# Reading a nanobody interface with a winged helix protein

The target, a winged helix DNA-binding domain-containing protein from Actinomycetes: MDDADINPIIHQLMNFRVCGLLRRVDQAQFSALRDTLQVSDATLSKHIKSLIRVGYVSASKVANKERADSRRIMWLTLTPAGRKAFDSHIRALRQIADQWS

The starting nanobody: DVQLVESGGGLVHPGGSLRLSCAASGRTFSTDTMGWFRQAPGKDREFVAAISGSGGSTYYADSVQGRFTISRDNDKNSVYLQMNSLKPEDTAVYYCAALALVESGGRRSLEIYWGRGTQVTVSS

In silico complex, binder last:
Amino acid sequence: MDDADINPIIHQLMNFRVCGLLRRVDQAQFSALRDTLQVSDATLSKHIKSLIRVGYVSASKVANKERADSRRIMWLTLTPAGRKAFDSHIRALRQIADQWS
Amino acid sequence: DVQLVESGGGLVHPGGSLRLSCAASGRTFSTDTMGWFRQAPGKDREFVAAISGSGGSTYYADSVQGRFTISRDNDKNSVYLQMNSLKPEDTAVYYCAALALVESGGRRSLEIYWGRGTQVTVSS
Repeated sequence: MDDADINPIIHQLMNFRVCGLLRRVDQAQFSALRDTLQVSDATLSKHIKSLIRVGYVSASKVANKERADSRRIMWLTLTPAGRKAFDSHIRALRQIADQWS
Repeated sequence: DVQLVESGGGLVHPGGSLRLSCAASGRTFSTDTMGWFRQAPGKDREFVAAISGSGGSTYYADSVQGRFTISRDNDKNSVYLQMNSLKPEDTAVYYCAALALVESGGRRSLEIYWGRGTQVTVSS
């Protein structure tokens, strides 16, 4: 039996929102995710760094073909470990909710 | 190729009006959220207004509420910003933006597209 425990990293609201959005797509631009969540660059960056550190999110920077400068687009994905952790966290929440129905 | 092209910027006296247009090509944005951002010299880009694709809900920054109106025309793949009662503080480059869920090569990507901007200057 795969025990579904509350994941304390993903349970933080912003991390939960980030993982939830990334779970619905194969990748997202940092700026698209930021604007969808309506947060600052600094706030999102902090949470992305935390999720990368635990191995749930991966980031890559790709040169923007349409720009003359060296600025890069940051792409974010939910890793296989991140998908498993998010799905397990959702199962744990469901089990708690179902205890009282 | 996706392009967003803004027009309608210019010089106007305080209290005047301008209507910005953003024509999109290379993708139909009728179900995507579209909006406007602005950037004054030396300041960060800031949100101005957005209109959702489903339901047409509109959202405005506090600084423009009641003065600006966003609308869209899906037949023309376009979004508009009616700017009334303009103030010197509204002086900025205005950017059209579209938040899109793009499918390509079996891959779903959340992307944001930007126009190149149109200058709005409010001065006596």

The site combines a helix, including target S31 and A32, with strand residues Q27, A28, Q29 and W75 and the loop residue D26. The starting nanobody meets it through CDR3, whose R108 and L110 pair with the target backbone like an extra strand.

All structures and binding changes here come from a computational model, and none is measured. Numbering is sequential along each chain, not an antibody scheme. Each trial mutates the incumbent, the best binder so far.

## Trial 1

Problem: What happens when CDR3 takes R to S at position 108, S to Y at position 109 and I to Y at position 112?

Solution: The modelled interaction gets stronger, and this design becomes the incumbent. Binder S108 keeps the backbone pairing and adds side-chain hydrogen bonds to target D26. Binder Y109 gives up a hydrogen bond to target Q27 but packs against Q27, R67 and W75. Binder Y112 retains the old contacts and hydrogen-bonds to target D35, while binder E111 gains a salt bridge to target R67. The new hydroxyls and rings plausibly help, though their shares cannot be separated.

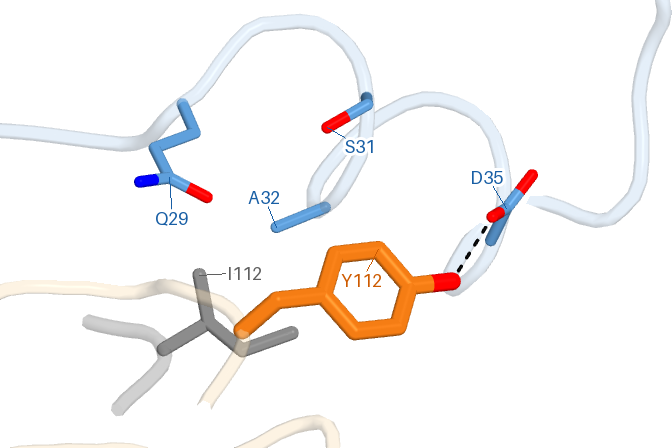
I to Y at binder position 112, with the old side chain gray, the new one orange, and target Q29, S31, A32 and D35 blue. Throughout, dashed lines are the polar contacts of just the one model drawn; the text goes by what most predictions agree on, which may be fewer bonds.

## Trial 2

Problem: How does S to R at position 52, in CDR2, fare?

Solution: It is predicted to be helpful and is carried forward. Neither side chain touches the target steadily, and binder E111 loses its salt bridge to target R67, so the contacts do not explain the gain.

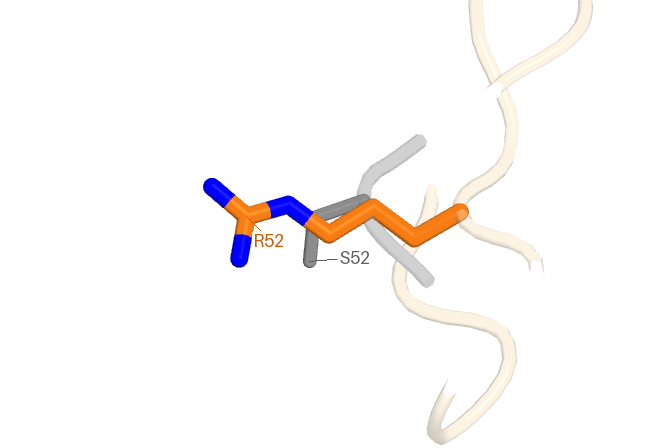
S to R at binder position 52, with no target residue near enough to draw.

## Trial 3

Problem: What follows from L to V at position 99, R to H at position 107 and Y to K at position 109, all in CDR3?

Solution: A large predicted loss follows, and the incumbent stays. The binder docks differently, and these positions lose their respective packing on target A32, on D26, and on Q27 and W75. Shorter side chains and a lost aromatic ring may leave too little surface to hold the loop.

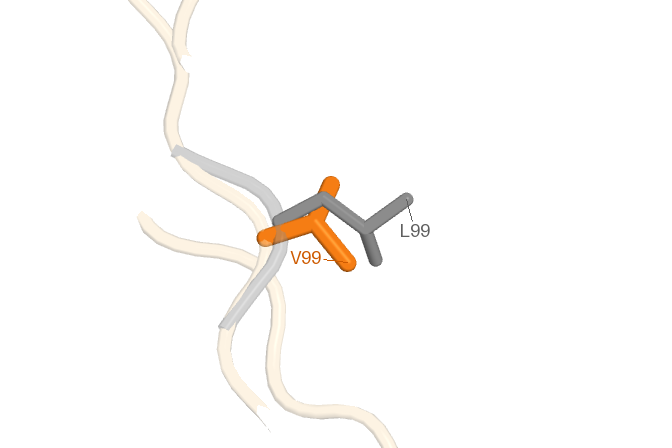
L to V at binder position 99, with the old binder overlaid on the new pose and no target residue near enough to draw.

## Trial 4

Problem: What about D to I at position 32 in CDR1, with L to I at position 99 and L to M at position 101 in CDR3?

Solution: The modelled interaction strengthens, giving a new incumbent. Binder I32 packs on target T36, where the aspartate had no steady partner. Binder I99 extends its packing from target A32 to D35, and binder M101 lies against target R24 and V25, where leucine only grazed V25. Binder R52 now hydrogen-bonds to the backbone of target T36. Together, the mutations seem to spread nonpolar contact over more of the site.

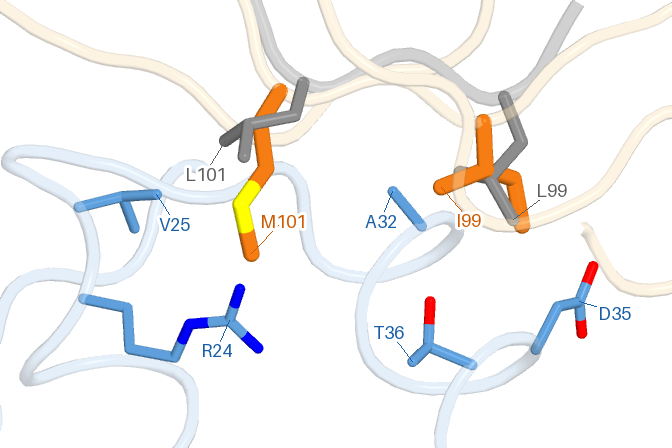
L to I at binder position 99 and L to M at position 101, with target R24, V25, A32, D35 and T36.

## Trial 5

Problem: What is the effect of R to H at position 52 in CDR2 and E to N at position 111 in CDR3?

Solution: The pair is predicted to be harmful and is dropped. Binder H52 trades the hydrogen bond to target T36 for packing on Q38. Binder N111 still touches target W75 but no longer Q29. Both replacements are shorter, so lost reach is a plausible cause.

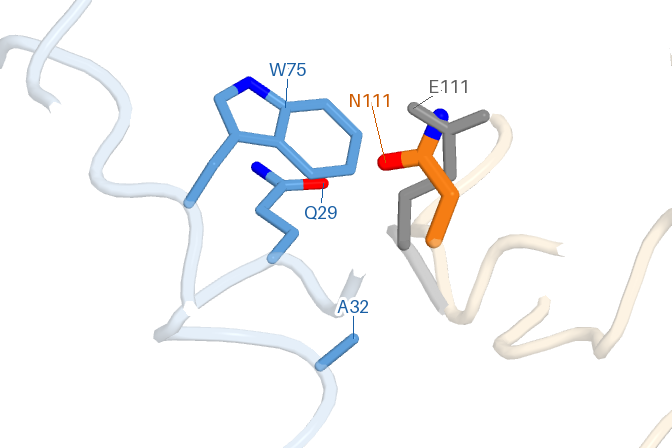
E to N at binder position 111, with target Q29, A32 and W75.

## Trial 6

Problem: How does the binder respond to R to V at position 52 in CDR2, plus S to R at position 108 and L to K at position 110 in CDR3?

Solution: The modelled interaction gets much weaker, so the incumbent stands. The pose changes, binder V52 has no steady contact, and binder R108 loses serine's side-chain bonds to target D26. Binder L110 had nestled among target V25, A28, A32 and L33, whereas K110 meets only D26 and loses the backbone pairing with Q27 and Q29. A charge probably suits that nonpolar patch poorly.

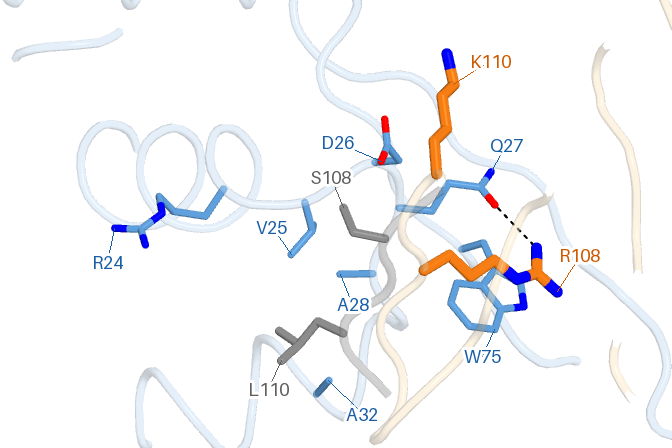
S to R at binder position 108 and L to K at position 110, with target residues including V25, D26, Q27, A28 and A32.

## Trial 7

Problem: What does I to S at position 99, in CDR3, do alone?

Solution: It brings a large predicted loss and is not kept. Serine still touches target A32 and forms hydrogen bonds to D35 and T36, but stops packing on D35. The pose shifts, separating binder S108 from target V25 and breaking binder Y112's bond to target D35. The new polar bonds apparently cannot replace isoleucine's nonpolar bulk.

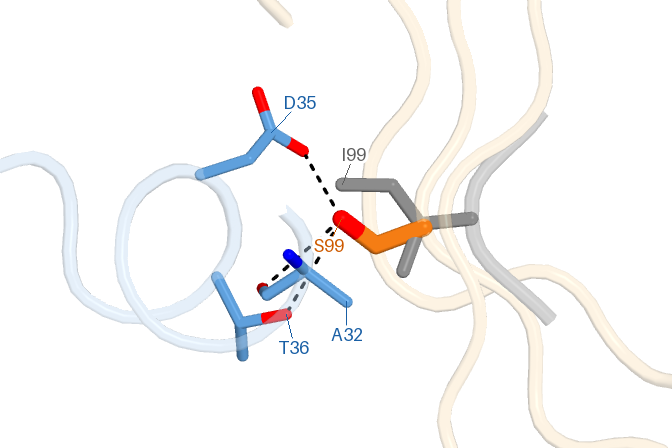
I to S at binder position 99, with target A32, D35 and T36.

## Trial 8

Problem: What comes of I to F at position 32 in CDR1 and Y to F at position 59 in CDR2?

Solution: The modelled interaction weakens, and the incumbent remains. Binder F32 only brushes target L21 and T36, where isoleucine packed on T36. Binder F59 stays against target Q38 but lacks the hydroxyl that bonded to it. Either change could account for the decline.

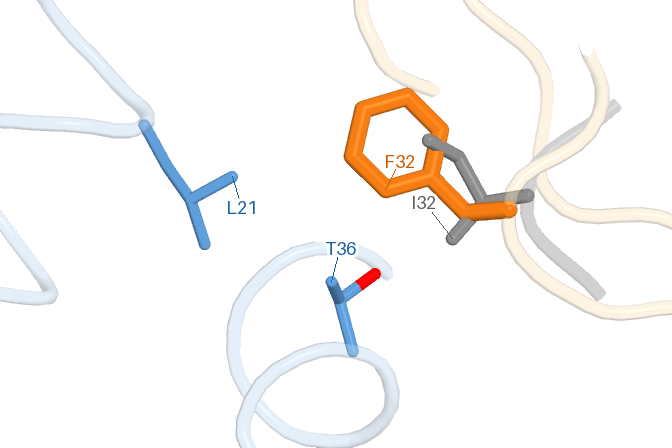
I to F at binder position 32, with target L21 and T36.

## Trial 9

Problem: How do I to L at position 32 in CDR1, and E to V at position 111 and Y to I at position 112 in CDR3, perform together?

Solution: They are predicted to be very harmful and are discarded. Binder L32 loses target T36, while binder V111 keeps the packing on target Q29 and W75. Binder I112 still lies on the helix but cannot hydrogen-bond to target D35, and binder I99 leaves target A32. New packing by binder F37 on target D35 and binder F47 on target Q38 apparently does not compensate.

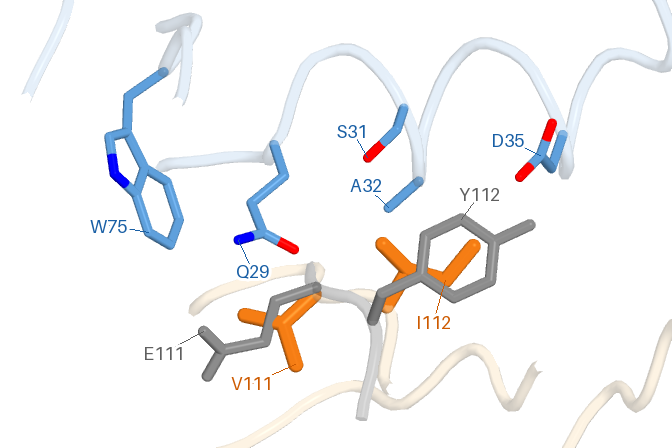
Y to I at binder position 112 and E to V at position 111, with target Q29, S31, A32, D35 and W75.

## Trial 10

Problem: What results from T to S at position 33 in CDR1 and E to R at position 103 in CDR3?

Solution: The result is a predicted gain, and both mutations join the incumbent. Neither position touches the target steadily, before or after. An effect on loop shape or overall charge is conceivable, but the contacts offer no explanation.

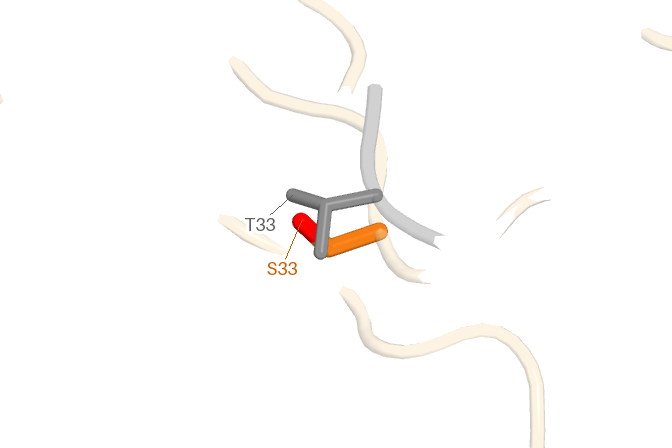
T to S at binder position 33, with no target residue near enough to draw.

## Trial 11

Problem: What if CDR3 takes I to E at position 99 and R to D at position 107?

Solution: The modelled interaction becomes far weaker, and the incumbent holds. The binder adopts another pose, with position 99 off target A32 and D35 and position 107 off target D26. Each mutation puts an acid where a target aspartate was a neighbour, so repulsion is a reasonable inference.

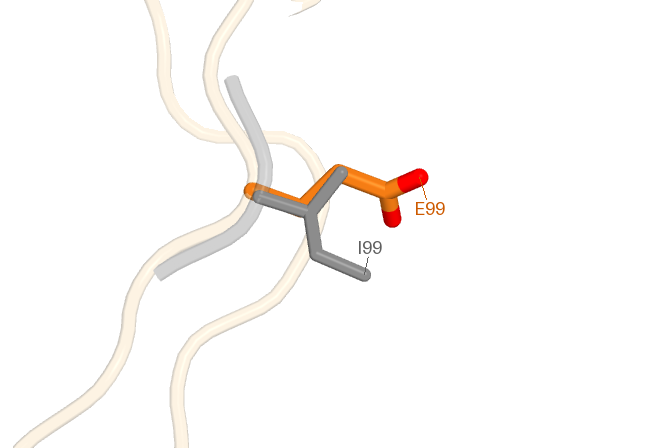
I to E at binder position 99, with the old binder overlaid on the new pose and no target residue near enough to draw.

## Trial 12

Problem: How does I to F at position 99, in CDR3, fare by itself?

Solution: It is predicted to be strongly harmful and is rejected. Isoleucine packed on target A32 and D35, but phenylalanine yields no reliable pose from which to read contacts. Being nonpolar seems insufficient here, perhaps because the ring is too large to fit against the helix.

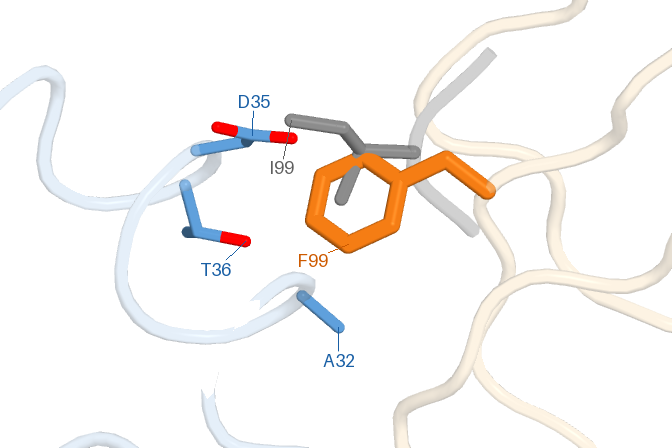
I to F at binder position 99, with target A32, D35 and T36.

## Trial 13

Problem: What do I to N at position 99 and M to F at position 101 do in CDR3?

Solution: They produce a large predicted loss, leaving the incumbent in place. Binder N99 touches target A32 and hydrogen-bonds to its backbone and to T36, but gives up packing on D35. Binder F101 retains methionine's partners, target R24 and V25, while binder S108 loses V25. The pattern resembles serine at position 99, though phenylalanine may share the blame.

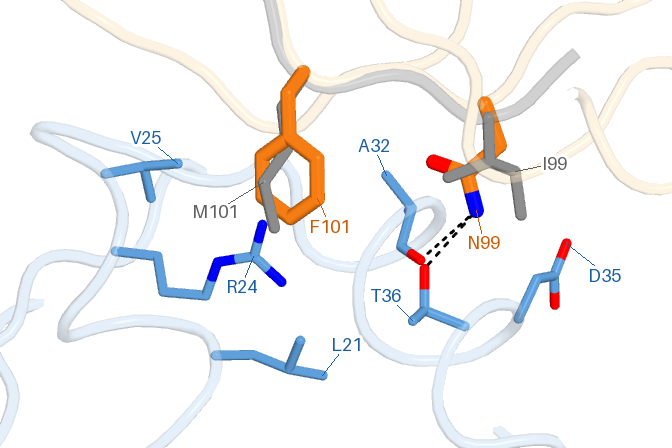
I to N at binder position 99 and M to F at position 101, with target L21, R24, V25, A32, D35 and T36.

## Trial 14

Problem: What happens with I to L at position 99 and S to R at position 108, both starting residues of CDR3?

Solution: The modelled interaction weakens sharply, and neither mutation is kept. Binder L99 packs on target A32 but not D35. Binder R108 preserves the backbone pairing but loses serine's side-chain bond to the backbone of target D26, and binder L110 slips off target V25. Although binder R52 gains contact with target Q38, CDR3 seems less snugly seated.

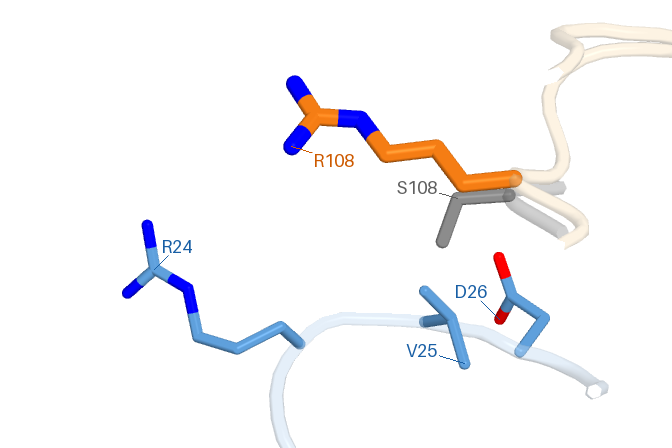
S to R at binder position 108, with target R24, V25 and D26.

## Trial 15

Problem: What is the outcome of Y to H at position 109 and L to Y at position 110, in CDR3?

Solution: The predicted loss is large, so the incumbent is unchanged. In a different pose, neither new residue has a steady partner. Position 109 loses target Q27 and W75, and position 110 loses both its nonpolar patch and its backbone pairing. Tyrosine may be too bulky for leucine's place, though its effect is not isolated.

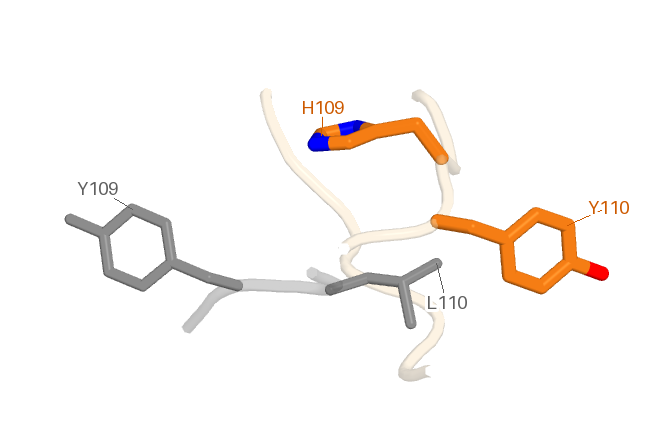
L to Y at binder position 110 and Y to H at position 109, with the old binder overlaid on the new pose and no target residue near enough to draw.

## Trial 16

Problem: How does CDR3 handle E to M at position 111 and Y to L at position 112?

Solution: The modelled interaction is much weaker, and the pair is set aside. Binder M111 packs on target Q29 and W75 but cannot make the salt bridge to R67, which the incumbent has regained. Binder L112 loses all contact with target D35, and binder I32, I99 and L110 each lose packing on the helix. The original polar groups probably help position their neighbours.

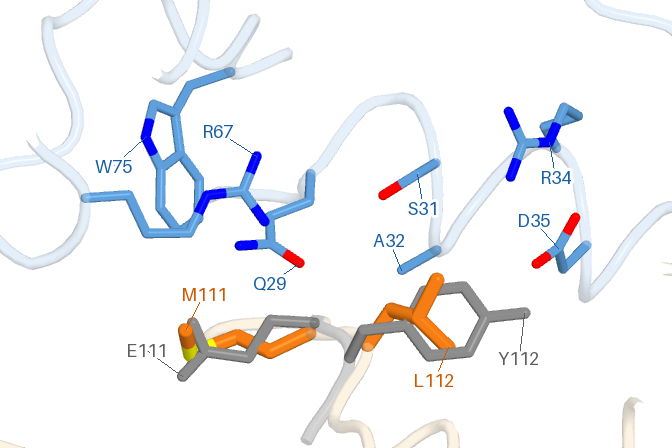
Y to L at binder position 112 and E to M at position 111, with target residues including Q29, A32, D35, R67 and W75.

## Trial 17

Problem: What about S to G at position 30 in CDR1, with R to E at position 107 and S to G at position 108 in CDR3?

Solution: The combination is predicted to be very harmful and is dropped. The pose shifts, and all the mutated positions lose steady contact, including position 30's faint touch on target R24 and position 108's pairing with target D26 and Q27. Binder E111 also loses its salt bridge. Glutamate may repel target D26, while glycine may leave the strand too flexible.

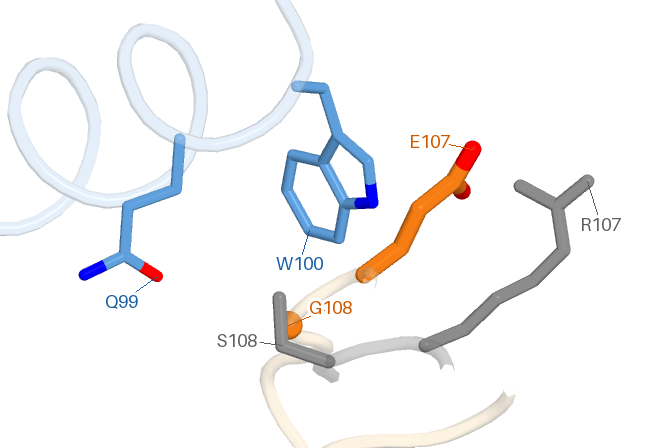
S to G at binder position 108 and R to E at position 107, with the old binder overlaid on the new pose and target Q99 and W100 drawn.

## Trial 18

Problem: What follows from R to K at position 107, S to R at position 108 and Y to N at position 112, in CDR3?

Solution: A large predicted loss follows, and the incumbent stays. Binder K107 still packs on target D26, and binder R108 trades serine's side-chain bond for a salt bridge to D26 and a bond to the backbone of target R24. Binder N112 hydrogen-bonds to target D35 but no longer packs on it. Binder I32 and R52 lose target T36, and binder I99 loses target A32. The new polar links apparently cannot offset a looser hold on the helix.

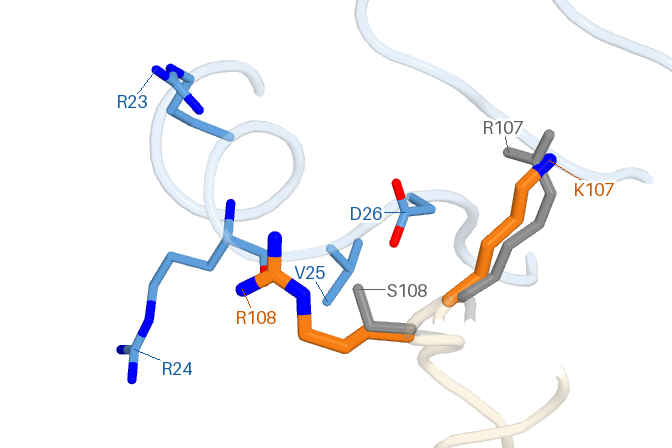
S to R at binder position 108 and R to K at position 107, with target R23, R24, V25 and D26.

## What this target wants

The best design carries the mutations of trials 1, 2, 4 and 10. Its modelled interaction is far stronger than the starting nanobody's, and its interface is predicted with confidence.

Its sequence: DVQLVESGGGLVHPGGSLRLSCAASGRTFSTISMGWFRQAPGKDREFVAAIRGSGGSTYYADSVQGRFTISRDNDKNSVYLQMNSLKPEDTAVYYCAAIAMVRSGGRSYLEYYWGRGTQVTVSS

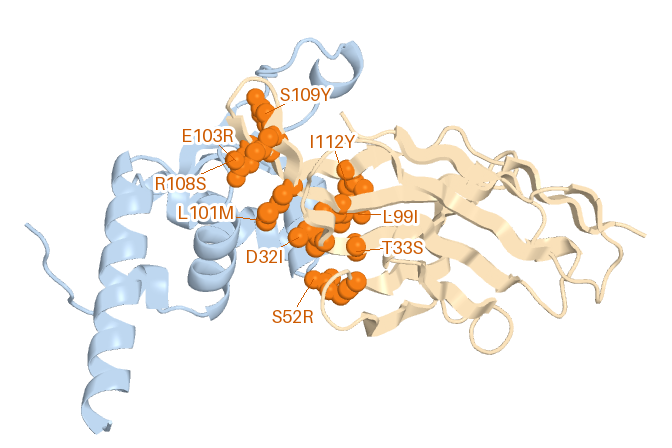
The whole final complex, with the target pale blue, the binder pale orange and side chains that differ from the start shown as orange spheres.

The predictions favor a CDR3 that pairs its backbone with target D26, Q27 and Q29 through binder positions 108, 110 and 112. Along that strand they favor a small hydroxyl at 108, an aromatic ring at 109 against target W75, and leucine at 110 among target V25, A28, A32 and L33. They also favor glutamate at 111 near target R67, and tyrosine at 112 to both pack on and bond to target D35.

Around the strand, the favored binder residues are I99 against target A32 and D35, M101 on target R24 and V25, R107 beside target D26, and I32 and R52 at target T36.

The clearest things to avoid are serine and phenylalanine at binder position 99, each predicted to be very harmful alone. Acids at 99 or 107, lysine or tyrosine at 110, and replacements for S108 or Y112 also look unfavorable, though these were tested only alongside other mutations.